The target is a bacterial DUF952 domain-containing protein, possibly a single domain of it.

Target sequence: MTSAPDPAPAAPGAEAAEAAEDRPLWHLAEEVHWQEALRAGSYERSTRGASLAEVGFIHASWPEQLPGVAKLLYARAAEPLVVLEIDPRALAQAGVEVREEPGDPDDPASPLFPHLYGPLPVAAVTRTRPAAVQKGWLDLGPWQDVAAC

Starting nanobody, numbered sequentially along the chain: EVQLVESGGGLVQPGGSLRLSCAASGRPVDLLVMAWYRQAPGKGRELVAGILGEILTKYADSVKGRFTISRDNAKNTLYLQMNSLRPEDTAVYYCAATFIAGLSTNFLNPNSFSYWGQGTLVTVSS

The two are predicted to dock like this:
């Protein structure tokens, strides 16, 4: 098993995309909710399984941010988890707005996180990997392509 | 639908202690962002303490070192332990909650919270 290489920097001259960058986004999902999304065609959950309707957006992260999210918010999650890797260009094509908003609203200088203001189409998820949080550490399995199931 | 019911308020002398409880139903407390607010007569609601995730707690400066926010997931209950009470702690204390949405809860803005209890009165007086 090989881990993905470092994310490539944004390509020079790639201006057609609006707010979305070339970097993939990650979302830490409960496996059961991802399986529901595969059947429904869209994923409509946010942090810890709260619904998109309840929260207003899907909380996502850049890949390097996910260990901190897992440590803070998922340390006691007993459910099987999965990381969804999300293509931001596919979100833009589906009309899903991505806003980069402060992780701590009380500190506007805190790092920004990508929030998806709309349902996440399954077609925008390029690959997944199993995940667990053990003693506050994010443990990741191998990547699996989202193929026709 | 989350429902919150506070208890534990009462009359206490300065220097005394009280523990407030907020029984939650409809959603496990560990899936919520929760806070205690208070409102003194003639004033707006102000944050007392908040809790997000496993380790993020926030306290108003006026209560740091005297008050402790905690949760009991088995009883689905939020607590506020109040020690070294002062007359200026007199207020109606409210339990508030909303769904976890990453780290994006503004504890200083009560409008960030979707669910509120009815309040419990704490009076600190000789």

All structures and outcomes described here are computed predictions, and none has been confirmed by experiment.

The first round applies I100L+G102R to CDR3 of the starting binder. Ile100 rests against target Thr47 and Leu73, and the backbone of Gly102 hydrogen-bonds to Thr47. Predicted affinity decreases sharply, and the starting design remains the current lead. The variant has no reliable placement on the target, so its contacts cannot be read. Arginine may be too large where the loop lies so close to the target, although the two swaps are not separated.

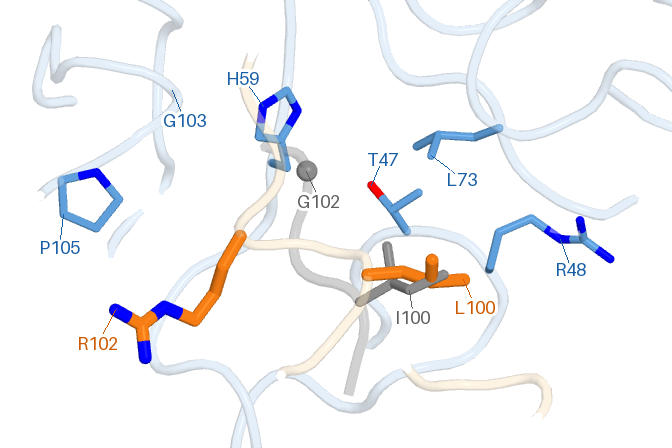
I100L+G102R near target Thr47, Arg48 and Leu73, with old side chains in gray, new ones in orange and target residues in blue. Dashes in these pictures mark polar contacts in a single prediction; some don't hold up in repeat predictions, and the text doesn't count them.

L103H+L108N replaces two CDR3 leucines: Leu103 sits against target Leu72, Leu73 and Phe113, and Leu108 against target Asp106. Predicted binding is essentially unchanged, and the swaps are not kept. His103 touches target Leu72 and Gly103, Asn108 adds a hydrogen bond to Asp106, and binder Ile55 takes over from Leu56 against Leu72. The new polar contact may offset the lost hydrophobic packing.

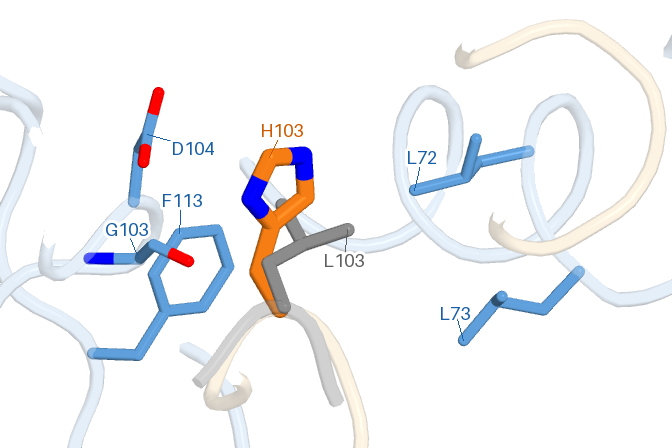
L103H beside target Leu72, Leu73, Gly103 and Phe113.

In K58A+A101M, the binder residues replaced are Lys58 of CDR2, which forms a salt bridge with target Asp106, and Ala101 of CDR3, which meets target Val55 and Phe57. The result is a predicted loss, with no dependable model of the complex. Removal of the charge pair is a plausible cause, though the long methionine could also fit poorly.

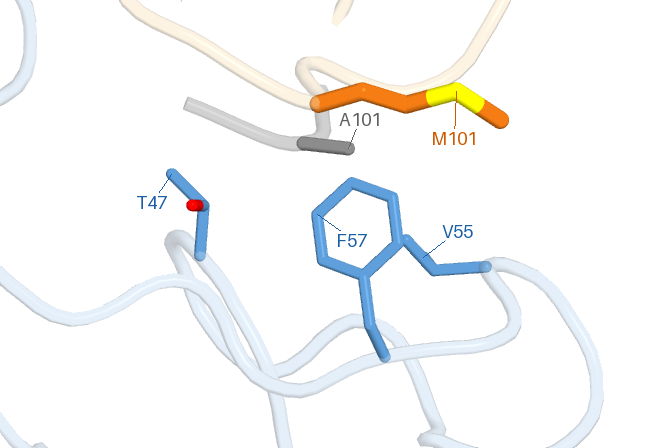
A101M with target Thr47, Val55 and Phe57.

The next round, G53K+I55F, alters CDR2, where Gly53 grazes target Leu72 and Leu73 and Ile55 makes only light contact with Leu72. Predicted binding is reduced, and the binder's position becomes uncertain. Both swaps add bulk beside the target leucines, and lysine also brings a charge toward a nonpolar surface, so either could be responsible.

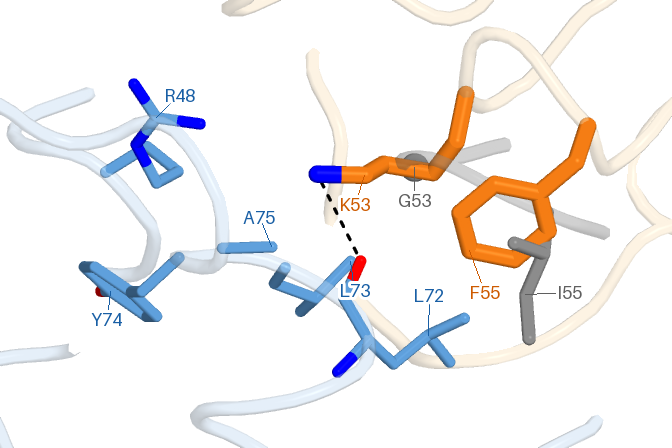
G53K+I55F alongside target Leu72, Leu73, Tyr74 and Ala75.

I55K+T105L changes two binder residues at the margin of the interface, Ile55 brushing target Leu72 and Thr105 brushing target Pro105. A large predicted loss follows, and no trustworthy bound arrangement emerges. Such faint original contacts do not explain an effect of this size. A charge beside Leu72, or a change in the preferred shape of CDR3, might contribute.

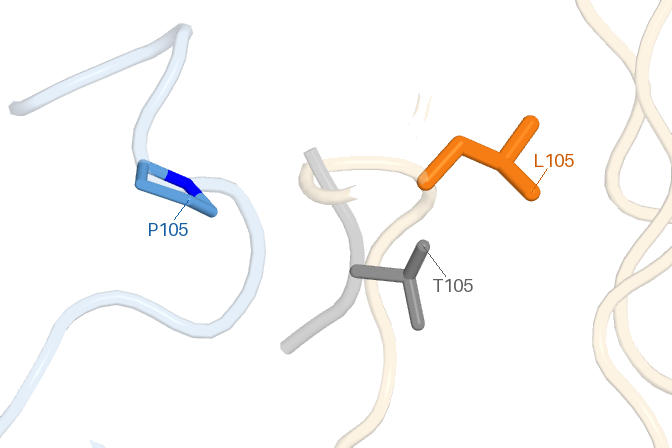
T105L next to target Pro105.

The single swap R27Y acts on CDR1, where Arg27 forms a salt bridge with target Glu54. Predicted affinity decreases. The tyrosine's contacts cannot be assigned with confidence, but a neutral aromatic ring cannot supply the positive charge that complements a glutamate. This suggests that the salt bridge helps to hold CDR1 on the target.

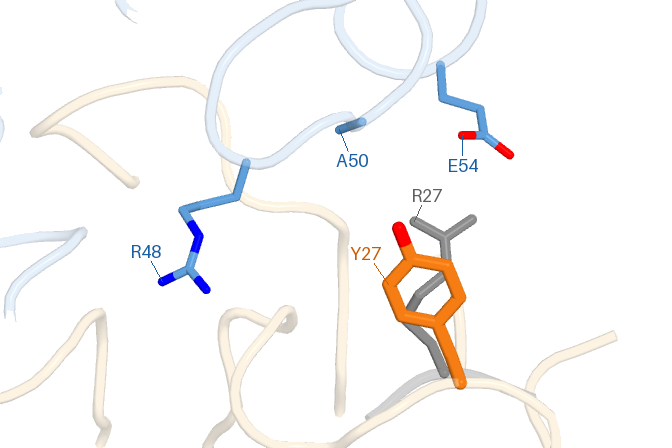
R27Y with target Arg48, Ala50 and Glu54.

A101I+S104F enlarges two CDR3 residues: Ala101, which lies against target Val55 and Phe57, and Ser104, which skims target Pro102, Gly103 and Pro105. Predicted affinity holds about level, and the current lead stays. Ile101 keeps the alanine's partners and takes over from Gly102 in making a backbone hydrogen bond to target Thr47, while Phe104 leans on target Gly103 and Asp104. Binder Asn106 now touches target Asp106, and binder Arg27 trades its salt bridge for a hydrogen bond to the backbone of target Arg48. There appears to be room for larger side chains here, with gains and losses roughly cancelling.

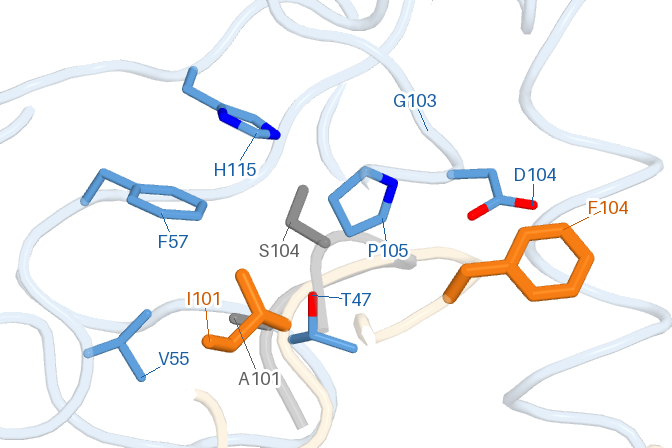
A101I+S104F among target Thr47, Val55, Phe57, Gly103 and Asp104.

With G53Y+F107M, the binder changes at Gly53, close to target Leu72 and Leu73, and at Phe107 in CDR3, which only just reaches target Asp106. This round gives a predicted loss and leaves the binding geometry unresolved. A tyrosine ring may not fit the space that glycine occupies, but an effect of the methionine cannot be excluded.

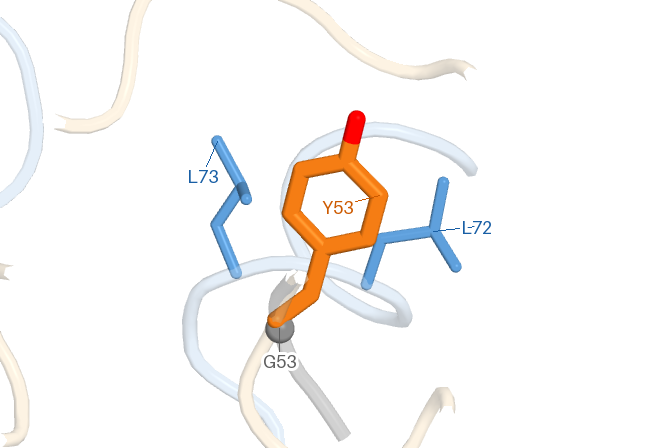
G53Y beside target Leu72 and Leu73.

G53K is then tested alone, again replacing the CDR2 glycine at the edge of target Leu72 and Leu73. Predicted binding is reduced, with no well-defined complex. The lysine is therefore enough to cause a loss without the accompanying I55F. Crowding, or a backbone conformation that favors glycine, would account for both this result and the tyrosine variant.

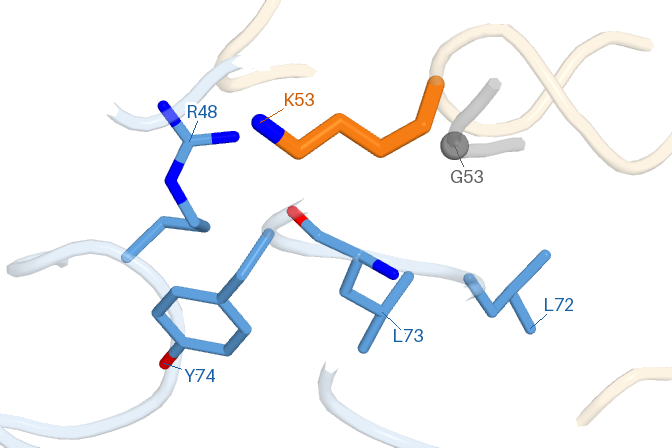
G53K laid onto the earlier design's pose, near target Arg48, Leu72, Leu73 and Tyr74.

R27P+F107I replaces binder Arg27, the salt-bridge partner of target Glu54, and binder Phe107, in glancing contact with target Asp106. Predicted affinity decreases, and the variant cannot be positioned reliably. As with tyrosine at position 27, the missing positive charge is a likely factor. Proline may also constrain CDR1, and the share due to isoleucine is unknown.

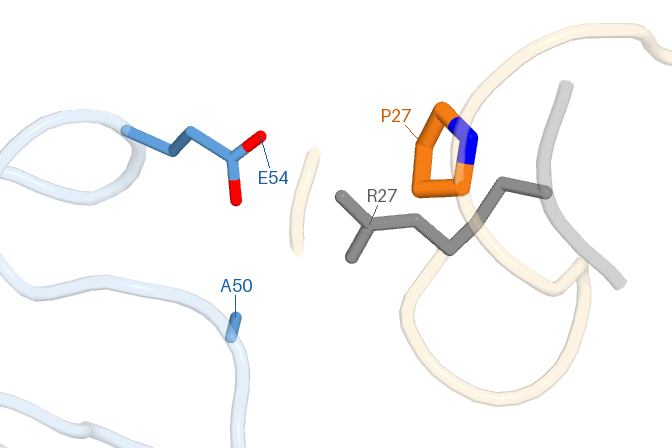
R27P near target Ala50 and Glu54.

In CDR3, F99E+L103V exchanges Phe99, which lies on target Ala50 and Glu54, and Leu103, which contacts target Leu72, Leu73 and Phe113. The predicted loss is large, and no credible interface is available to inspect. Glutamate would remove an aromatic surface and set a negative charge near the target's own Glu54, while the shorter valine may not reach the hydrophobic patch. Either or both could matter.

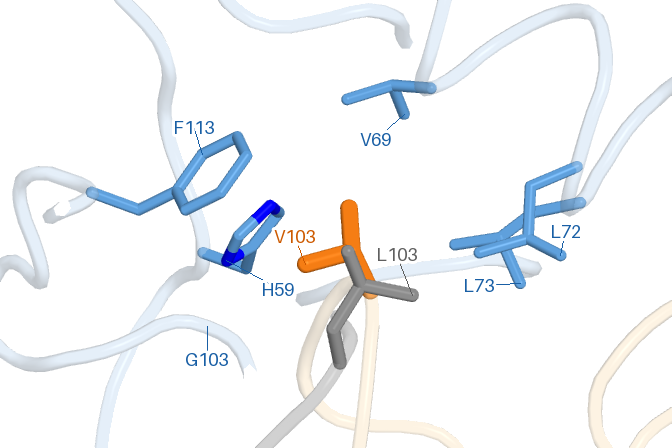
L103V with target Val69, Leu72, Leu73 and Phe113.

L52E+K58R concerns CDR2, where Leu52 touches target Leu73 and Lys58 pairs with target Asp106. Predicted binding is greatly reduced, and the modelled placement is too uncertain to yield contacts. Arginine preserves the positive charge, so a carboxylate beside the nonpolar Leu73 is the likelier problem, although neither swap is tested alone.

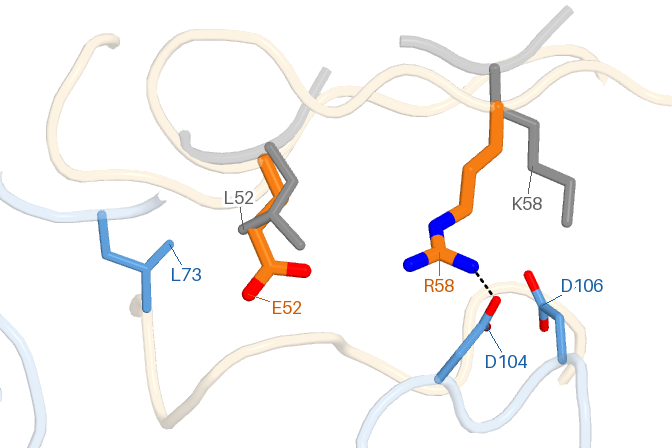
L52E+K58R with target Leu73, Asp104 and Asp106.

L103D+N106S puts small polar residues into CDR3 in place of Leu103, set against target Leu72, Leu73 and Phe113, and Asn106, set against target Pro105. Predicted affinity increases, and this variant becomes the current lead. Asp103 contacts target Gly103, and Ser106 hydrogen-bonds to target Asp106. Binder Lys58 gains a salt bridge to target Asp104 and the backbone of binder Leu108 bonds to Asp106, while binder Glu54 loses its packing against target Ala75. A fuller polar network on the target's acidic loop may outweigh the lost hydrophobic contacts, but this round alone cannot credit either swap.

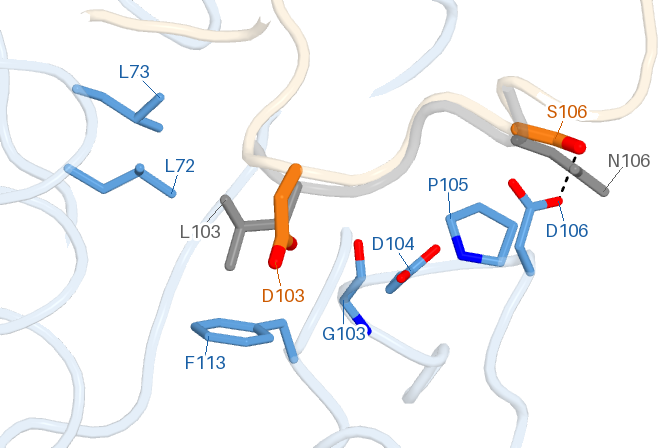
L103D+N106S near target Leu72, Leu73, Gly103, Pro105 and Asp106.

On this new background, G53L replaces the CDR2 glycine, which now lightly touches only target Leu72. Predicted affinity decreases steeply, no convincing complex is modelled, and the swap is dropped. Charged, aromatic and aliphatic residues at this position have all accompanied losses. The common cause is thus more likely limited space or backbone geometry than any one side-chain chemistry.

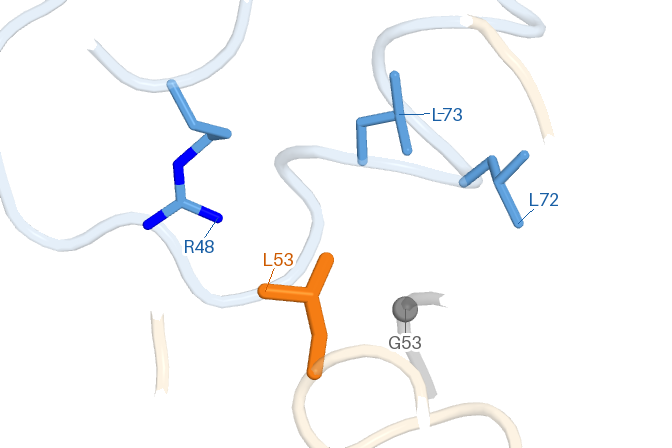
G53L beside target Arg48, Leu72 and Leu73.

I100M+S114K changes Ile100, which contacts target Thr47 and Leu73, and Ser114, a residue late in CDR3 with no consistent target partner. The pair brings a predicted gain and is carried forward in the current lead. Met100 lies against target Thr47 and Arg48, and Lys114 just reaches target Glu54. The flexible, unbranched methionine may follow this surface more closely, and the lysine may add attraction to the nearby glutamate. Their separate contributions are unresolved.

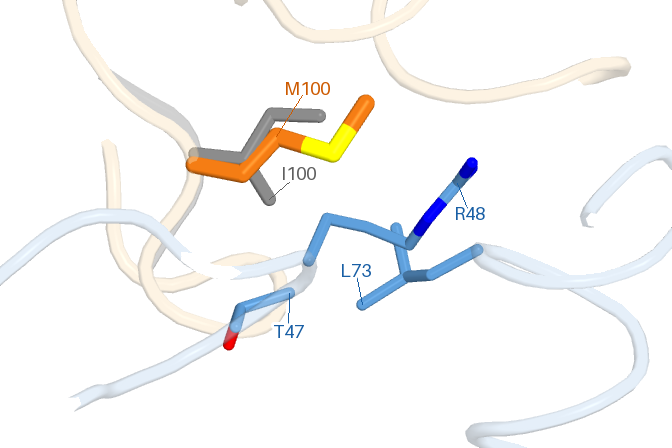
I100M with target Thr47, Arg48 and Leu73.

D103L returns leucine to binder position 103, where the aspartate of the current lead touches target Leu72 and Gly103. Predicted binding is improved, and the swap is kept. Leu103 settles against target Leu72 and Leu73, although binder Leu52 loses a contact with Leu72. A hydrophobic side chain probably suits these leucines better than a carboxylate, which is costly to remove from water. By inference, the earlier gain from L103D+N106S owed more to the serine, though the background has since changed.

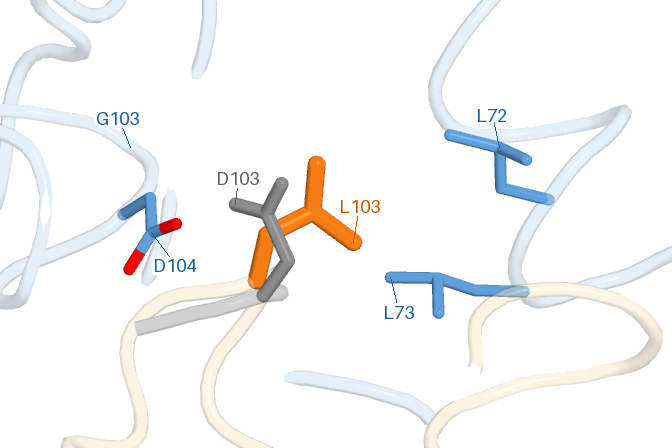
D103L near target Leu72, Leu73, Gly103 and Asp104.

L108I alters the branching of a CDR3 residue that both rests on target Asp106 and hydrogen-bonds to it through the backbone. Predicted binding is about the same, so the current lead is retained. Ile108 preserves both interactions, while binder Phe99 loses contact with target Ala50. The tolerance is consistent with a main-chain bond that depends little on the side chain's exact shape.

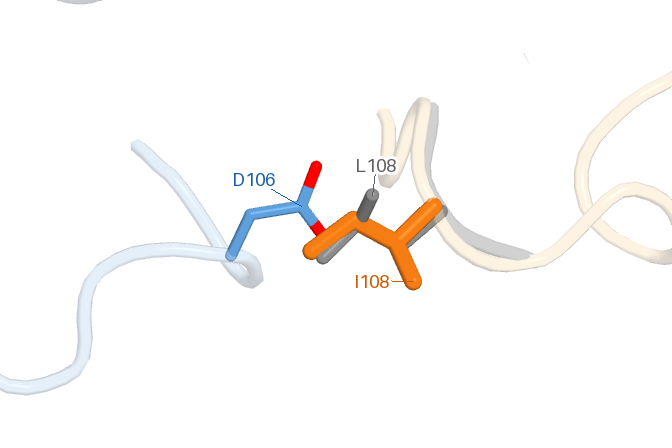
L108I next to target Asp106.

The best design overall carries I100M+N106S+S114K. Its predicted binding is greatly improved over the start, and its interface is modelled with confidence.

Final sequence: EVQLVESGGGLVQPGGSLRLSCAASGRPVDLLVMAWYRQAPGKGRELVAGILGEILTKYADSVKGRFTISRDNAKNTLYLQMNSLRPEDTAVYYCAATFMAGLSTSFLNPNSFKYWGQGTLVTVSS

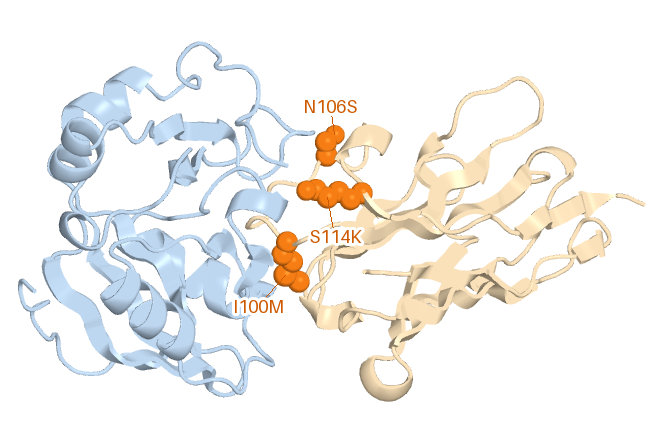
The whole final complex, with the target in pale blue, the binder in pale orange and the side chains of I100M+N106S+S114K as orange spheres.

Against this target, the predictions favor a binder that combines hydrophobic packing with complementary charges. In CDR3, Phe99 covers target Ala50 and Glu54, Met100 meets Thr47 and Arg48, and Ala101 fits against Val55 and Phe57. Binder Leu103 engages target Leu72 and Leu73, with Ile55 and Leu56 of CDR2 adding nonpolar contact at Leu72. Positive side chains are favored at binder positions 27 and 58, pairing with target Glu54 and with Asp104 and Asp106, respectively. Binder Lys114 hydrogen-bonds to the backbone of target Glu54, while the binder's own Glu54 pairs with target Arg76 and bonds to the Leu72 backbone.

Around the target's acidic loop, the models favor hydrogen-bonding groups: binder Ser104 bonds to target Gly103 and His115, and binder Ser106 joins the backbones of Phe107 and Leu108 in holding target Asp106. Binder positions 101, 104 and 108 accept some variation without predicted benefit. The predictions argue for keeping glycine at 53 and, less certainly, at 102, and against removing the positive charge at 27. On the weaker evidence of paired swaps, they also disfavor losing the charge at 58 or placing charged residues at the hydrophobic positions 52, 55 and 99.